# A nanobody against the helical face of a hemerythrin-like protein

A lone methionine sits among alanines, a leucine and an isoleucine on a helical surface otherwise crowded with charges. The surface belongs to a hemerythrin-like domain-containing protein from Myxococcota, and the binder is a nanobody. All structures here are modeled, so read every binding effect as a prediction.

Target: MSRPEALALQRTLTRSYPDEVSVIQTYREQHRKALEIAERLVAASDAAEDAKATRRTLSELAGALRVHLAMEDRSLYPALAKHTDATIRGTATRFQKEMGGLSDALQDYSQRWTSTAIAGDWAGFRSETRAIVRALDERIRREERELYPLL

Starting binder: QVQLVESGGGLVQAGASLRLSCAASGSISINKIFLMGWYRQAPGKQRELVAAIYDGFEAANYADSVKGRFTISRDRAKNMVYLQMNSLKPEDTAVYYCNFRFYKSGKTEESWGQGTQVTVSS

In silico complex, binder last:
């Protein structure tokens, strides 16, 4: 958010939530990047050829999501849970309750699947990779379809 | 700590159905569970994931060998997780284990059931 002119225009055109609009654009970009990495990780898990390269892709995804989910879980959702608009409060509170465990799941997944663990069990790795990527995709879709438009 | 007890296994003919149940009980916060899953281990094979679902999410993941035949589901009110197994094949013969993963005190932990035998005869 380094364009003061764009921010000033947003404040003119939007009512009460200019900072939230700027943050939401950042979150959408982080979502797009994370899903691109996730797609590469799923492909690597299907190919089952190079555990070290696959682990590097996993680490890339985990790093991108750790920052993103921390910003959402520690900053965005607590702020929206106290929002003046009751629909925004209700939606954000519900999403945090339902999907707030994804960062714990990602941490568990990343800790379990070292390059040695991947090489020793490609089938297990592929299955758990599909599971966490599906959960990530669902969280992103719900946020972008149901929560972000309210802001 | 969370204790898991599986039930519903048995001996069935090929083409039959079984429903496995996993009852979760014990200490505190079942609300901290983030992953529920079913694994199986056949004689002479490594344990493999059969089905898993992240808490709060609708999408479940299945092993390729069971897609379209098996369905994982849960009942939060009863602290139960189920595996509906349809169109059973001799290749599905295994000990089936329930697994929960949960967050506790800054760490992830898991709990396993003792397993229930499923035997599918031709």
């Amino acid at each position: 958010m380094s364009r003061p002119e764009a921010l000033a225009l947003q404040r003119t055109l939007t009512r009460s939530y200019p900072d939230e609009v700027s943050v939401i654009q950042t979150y959408r970009e982080q979502h797009r990047k994370a899903l691109e990495i996730a797609e590469r990780l799923v492909a690597a898990s299907d190919a089952a050829e190079d555990a070290k390269a696959t682990r590097r892709t996993l680490s890339e995804l985990a790093g991108a999501l750790r920052v993103h989910l921390a910003m959402e879980d520690r900053s965005l959702y607590p702020a929206l849970a106290k929002h003046t608009d009751a629909t925004i409060r209700g939606t954000a509170t519900r999403f945090q309750k339902e999907m707030g465990g994804l960062s714990d799941a990602l941490q568990d997944y990343s800790q379990r699947w070292t390059s040695t663990a991947i090489a020793g069990d490609w089938a297990g790795f592929r299955s758990e990779t599909r599971a966490i990527v599906r959960a990530l995709d669902e969280r992103i879709r719900r946020e972008e379809r149901e929560l972000y438009p309210l802001l | 700590q969370v204790q898991l007890v599986e039930s519903g296994g048995g001996l069935v003919q090929a083409g039959a159905s079984l429903r496995l149940s996993c009852a979760a009980s014990g200490s505190i916060s079942i609300n901290k569970i983030f992953l529920m899953g079913w694994y199986r281990q056949a004689p002479g094979k490594q344990r493999e994931l059969v089905a898993a679902i992240y808490d709060g999410f609708e999408a479940a993941n299945y092993a390729d060998s069971v897609k379209g035949r098996f369905t994982i589901s849960r009942d939060r009110a009863k602290n139960m997780v189920y595996l509906q197994m349809n169109s059973l094949k001799p290749e599905d013969t295994a000990v089936y284990y329930c697994n929960f993963r949960f967050y506790k005190s800054g760490k992830t932990e898991e709990s396993w059931g003792q397993g229930t035998q499923v035997t599918v005869s031709s």

Numbering is sequential along each chain, with no antibody scheme. Changed residues are always the binder's, and their contact partners are the target's. "The parent" means the best design so far.

## CDR2 and the nonpolar patch

The first mutant combines Phe34Leu, Tyr54Pro and Asp55Gln. Phe34 rests on target Asp104, Ala105 and Asp108, Tyr54 covers Ala105, Ala131, Ile132 and Ala135, and Asp55 grazes Glu98. The predicted consequence is greatly weakened binding. No reliable pose emerges, perhaps because two packing rings disappear together.

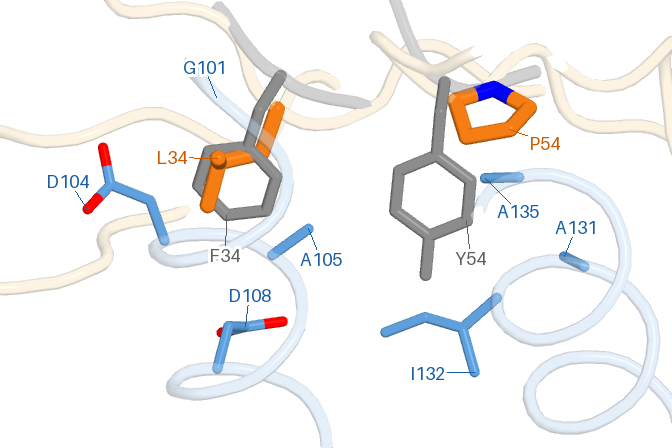
Tyr54Pro and Phe34Leu overlaid on the parent's pose near target Ala105, Asp108 and Ile132, with old side chains gray, new ones orange and target residues blue. In every panel, a dashed line is a polar contact in that particular model; the discussion ignores those that don't recur across predictions.

Next come Gly56Ile, Ala59Tyr and Ala60Val. Gly56 skims target Glu98, Glu138 and Arg142, while the backbones of Ala59 and Ala60 hydrogen-bond to Glu138 and Arg134, respectively. The modeled complex is much looser than the parent's. Its geometry is uncertain, but added bulk could crowd this close approach.

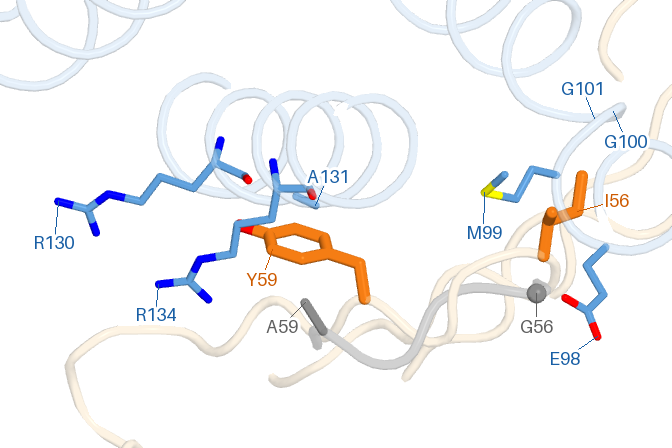
Ala59Tyr and Gly56Ile on the parent's pose, near target Glu98, Met99 and Arg134.

Phe57Leu, Asn61Ile and Thr108Gly alter a ring lying on target Met99, Ala135, Glu138 and Arg139, a hydrogen bond to Ser127's backbone, and another to Asp108, respectively. Swapping them in is expected to leave a far weaker binder. The model cannot place it confidently, and lost packing or lost polar groups could be responsible.

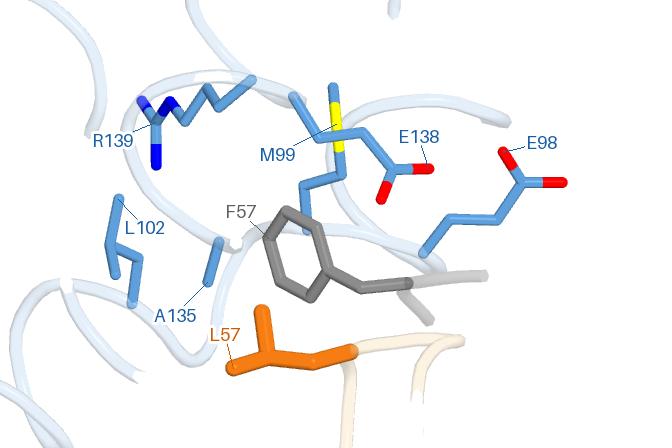
Phe57Leu beside target Met99, Ala135 and Arg139.

Ala59Pro alone alters a residue whose backbone bonds to target Glu138. With it installed, the binder is predicted to be greatly inferior, with no dependable pose. Proline restricts the backbone and lacks an amide hydrogen, so it probably distorts this stretch of CDR2.

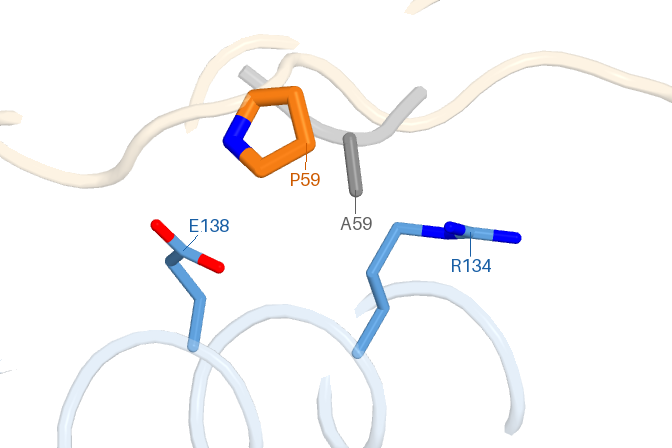
Ala59Pro beside target Arg134 and Glu138.

## The charged borders

Tyr54Phe and Gly56Asp, at the nonpolar patch and its edge, come with Arg101Lys. Arg101 forms salt bridges with target Asp108 and Glu128. The computed result is sharply weakened binding, without a settled pose. Lysine may not span both partners, and the aspartate may repel nearby glutamates.

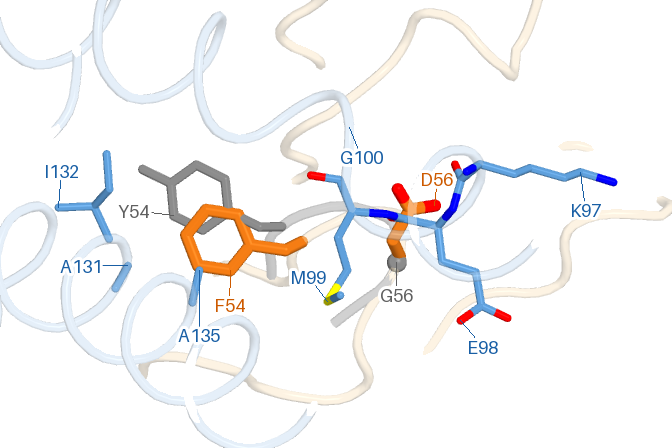
Tyr54Phe and Gly56Asp on the parent's pose, near target Glu98, Ala131 and Ile132.

Tyr54Glu and Gly56Asp revisit those CDR2 positions alongside Glu58Ser. Glu58 makes a backbone hydrogen bond to target Glu138, despite their like charges. This complex is likely far looser than the parent's. Its arrangement is unresolved, though a carboxylate seems a poor match for alanines and isoleucine.

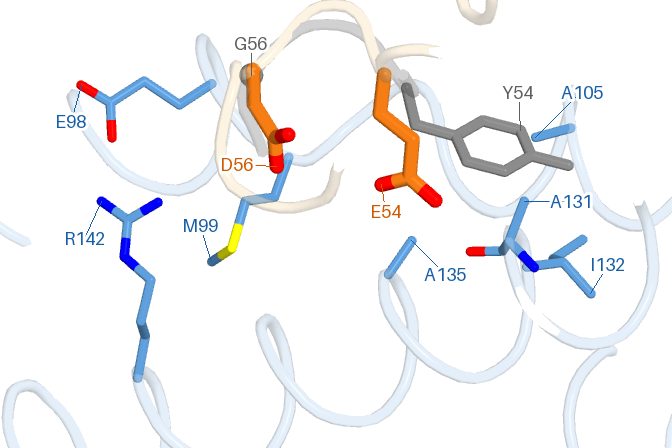
Tyr54Glu and Gly56Asp on the parent's pose, near target Glu98, Ile132 and Ala135.

Phe57Val, Ala60Gly and Glu110Tyr change the ring on target Met99, the backbone partner of Arg134, and a salt bridge to Arg112. They should leave a much weaker binder, and no convincing pose appears. Reduced packing, a floppier loop and the missing charge are all candidates.

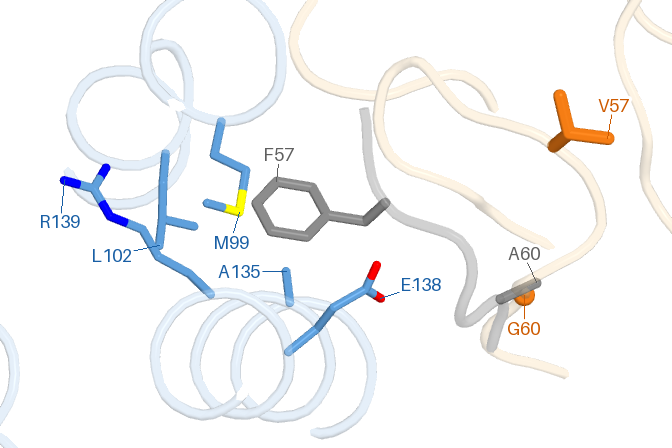
Phe57Val and Ala60Gly on the parent's pose, near target Met99, Ala135 and Glu138.

Tyr54Phe returns with Glu58Thr, at the backbone contact to target Glu138, and Tyr103Arg, replacing a ring on Asp104. The binder is predicted to prove far inferior. It has no trustworthy placement, and the parent's contacts offer no clear explanation.

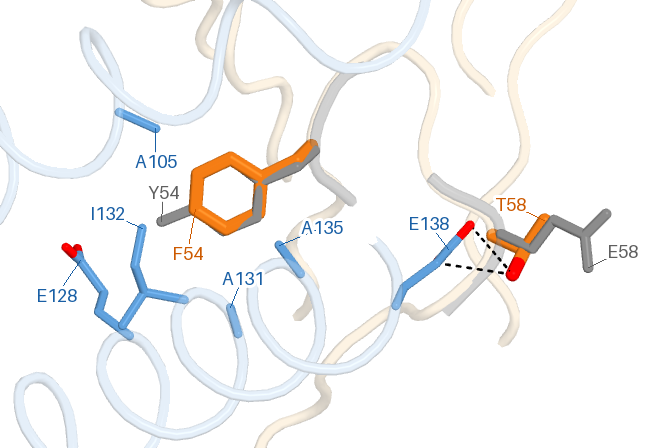
Tyr54Phe and Glu58Thr near target Ala131, Ile132 and Glu138.

Gly56Arg, Asn61Asp and Tyr103Lys put charges where the parent meets target Glu98, Ser127 and Asp104, respectively. The expected consequence is a large loss of binding, with the pose undetermined. Arginine may not fit at 56, and aspartate cannot donate a hydrogen bond as asparagine does.

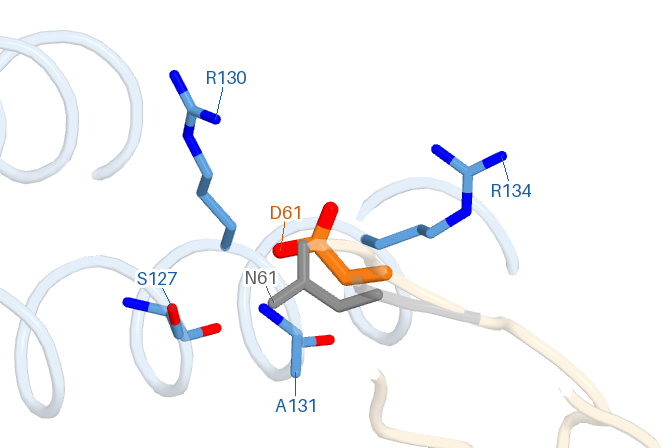
Asn61Asp beside target Ser127, Arg130 and Ala131.

## Around the aromatic contacts

Phe34Lys, Phe57Met and Thr108Tyr replace the rings on target Ala105 and Met99, plus the threonine bonded to Asp108. The modeled complex is much looser and has no well-defined orientation. Flexible chains may replace flat rings poorly, or tyrosine may be too large.

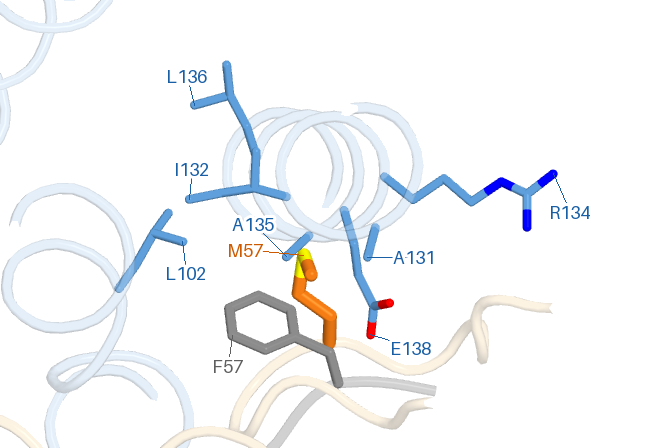
Phe57Met on the parent's pose, near target Leu102, Ala135 and Glu138.

Asp55Asn changes a residue that only brushes target Glu98. The swap is predicted to leave a stronger binder, which becomes the parent. Asn55 makes the same faint contact, so the gain plausibly comes from removing a negative charge near that glutamate.

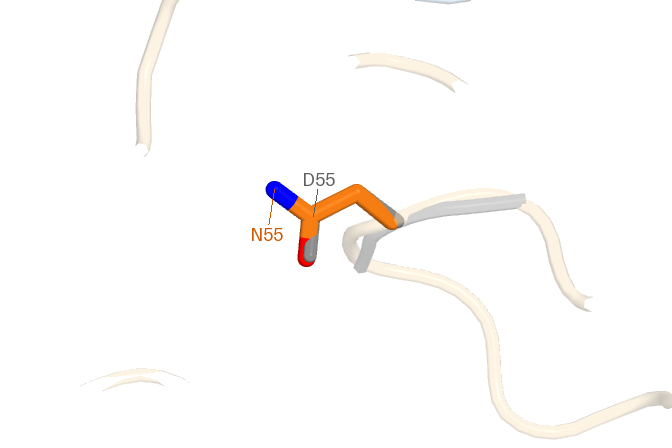
Asp55Asn, with no target residue close enough to draw.

Tyr54Lys, Tyr103Asp and Thr108Ser alter contacts with the target's nonpolar patch, Asp104 and Asp108, respectively. With these installed, the binder is expected to be far inferior, and it docks unreliably. Burying lysine or setting aspartate against aspartate could each be costly.

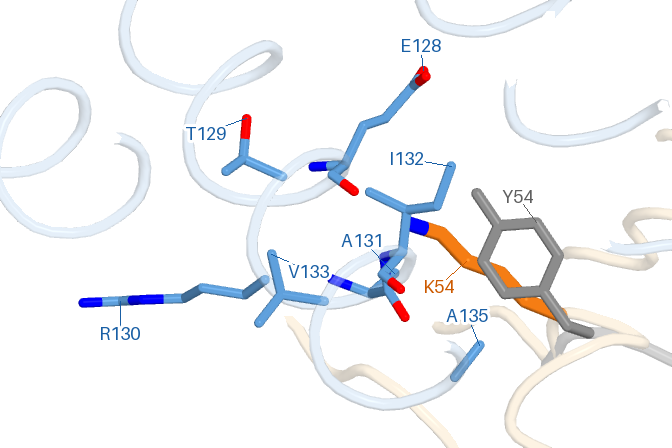
Tyr54Lys on the parent's pose, near target Ala131, Ile132 and Ala135.

Phe34Arg, Asn55Arg and Asn61Trp enlarge the residues facing target Ala105, Glu98 and Ser127, respectively. The computed consequence is severely weakened binding. No firm pose results, so crowding by these large side chains is only a guess.

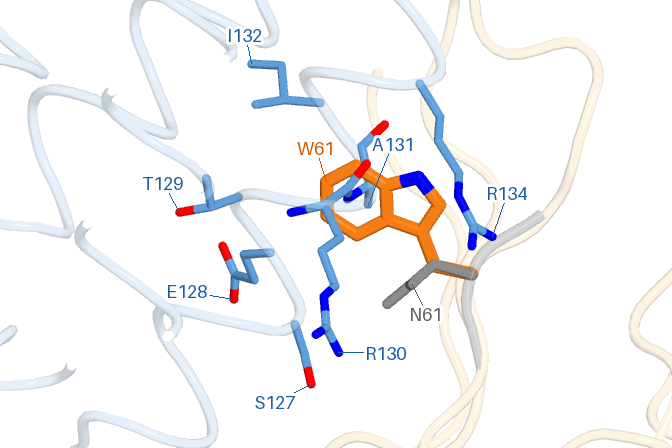
Asn61Trp on the parent's pose, near target Ser127, Glu128 and Ala131.

## CDR3 and its neighboring loops

Asn31Asp, Ala59Gly and Tyr103Lys come together. Asn31 grazes target Lys97, Ala59 packs against Arg134 and bonds to Glu138, and Tyr103 lies on Asp104. The complex is likely tighter than the parent's, so all three carry forward. Lys103 adds a salt bridge to Asp104, a plausible but unisolated source of the gain. Asp31 stays marginal and Gly59 loses its hydrogen bond, while the backbone of binder Tyr62 gains one to target Ser127. The earlier loss with Tyr103Lys therefore probably reflects its companions.

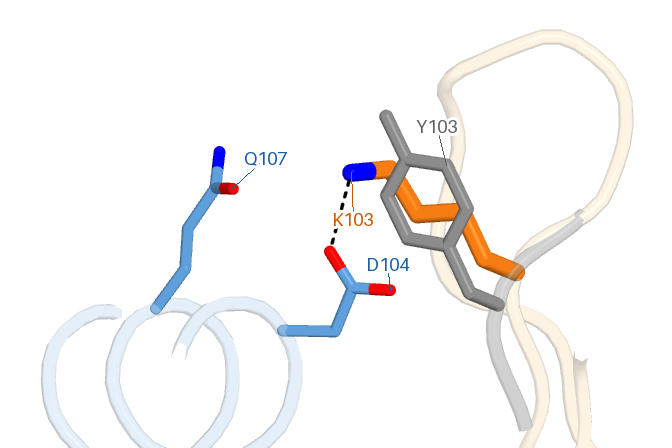
Tyr103Lys beside target Asp104 and Gln107.

Thr108Ser trims a methyl from a residue that now simply packs against target Asp108. It should leave about an equally good binder, and the parent stays. Serine keeps that contact, suggesting the methyl adds little. Elsewhere, salt bridges to target Glu128 and Arg112 reappear, and binder Tyr62 loses its bond.

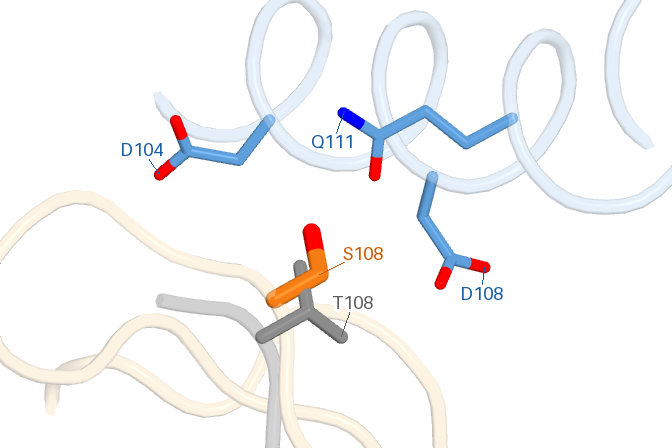
Thr108Ser near target Asp104, Asp108 and Gln111.

Asp31Asn and Gly59Ala restore two starting residues, alongside Phe57Tyr. Asp31 skims target Lys97, Gly59 skims Arg134 and Glu138, and Phe57 covers Met99, Leu102, Ala135, Glu138 and Arg139. The binder is predicted to prove superior and becomes the parent. Tyr57 keeps the ring's contacts and adds a hydrogen bond to Met99's backbone, Ala59 packs against Arg134 and Ala135, and Asn31 remains peripheral. Either the new bond or the restored packing could explain the gain.

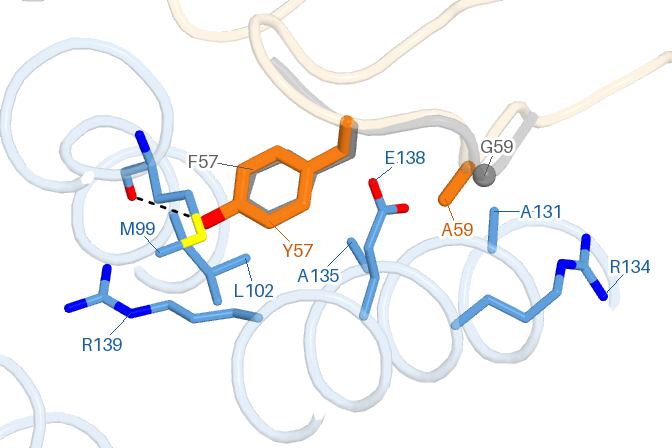
Phe57Tyr and Gly59Ala near target Met99, Leu102, Arg134 and Ala135.

Tyr54Phe, Gly56Ser and Lys103Tyr alter the ring on the nonpolar patch, the glycine near target Glu98, and a lysine that now contacts Asp104 and hydrogen-bonds to Gln107. The predicted consequence is greatly weakened binding, with no credible pose. Every mutant altering position 54 or 56 shares this result, although neither position is ever changed alone.

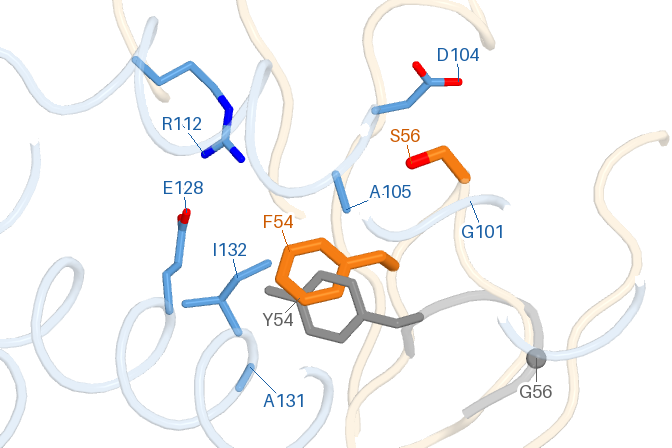
Tyr54Phe and Gly56Ser near target Gly101, Ala105 and Ile132.

## The whole interface

The best design carries Asp55Asn, Phe57Tyr and Tyr103Lys. It is predicted to bind far better than the starting binder, through a confidently modeled interface.

Final binder: QVQLVESGGGLVQAGASLRLSCAASGSISINKIFLMGWYRQAPGKQRELVAAIYNGYEAANYADSVKGRFTISRDRAKNMVYLQMNSLKPEDTAVYYCNFRFKKSGKTEESWGQGTQVTVSS

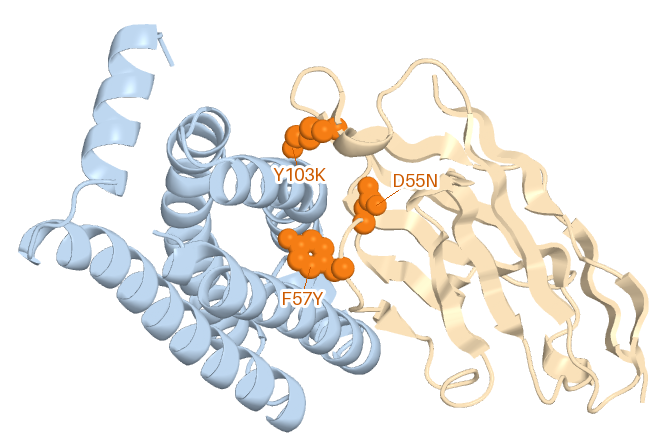
The final complex, with the target pale blue, the binder pale orange and side chains that differ from the start as orange spheres.

The predictions favor aromatic rings on the target's nonpolar surface: Phe34 over Gly101 and Ala105, Tyr54 over Ala131, Ile132 and Ala135, and Tyr57 over Met99 and Leu102, with its hydroxyl available to the target backbone. They favor small residues at binder positions 56, 59 and 60, where CDR2 runs close to target Arg134 and Glu138, and an asparagine at 61 to bond with Ser127.

Along the acidic border, the favored binder has neutral Asn55 near Glu98, Arg101 paired with Asp108, and Lys103 facing Asp104 and Gln107. Threonine and serine serve about equally at binder position 108. The models argue against proline at 59 and, less directly because those changes come in groups, against losing the rings at 34, 54 and 57, adding bulk to CDR2, or pointing acidic side chains at the target's carboxylates.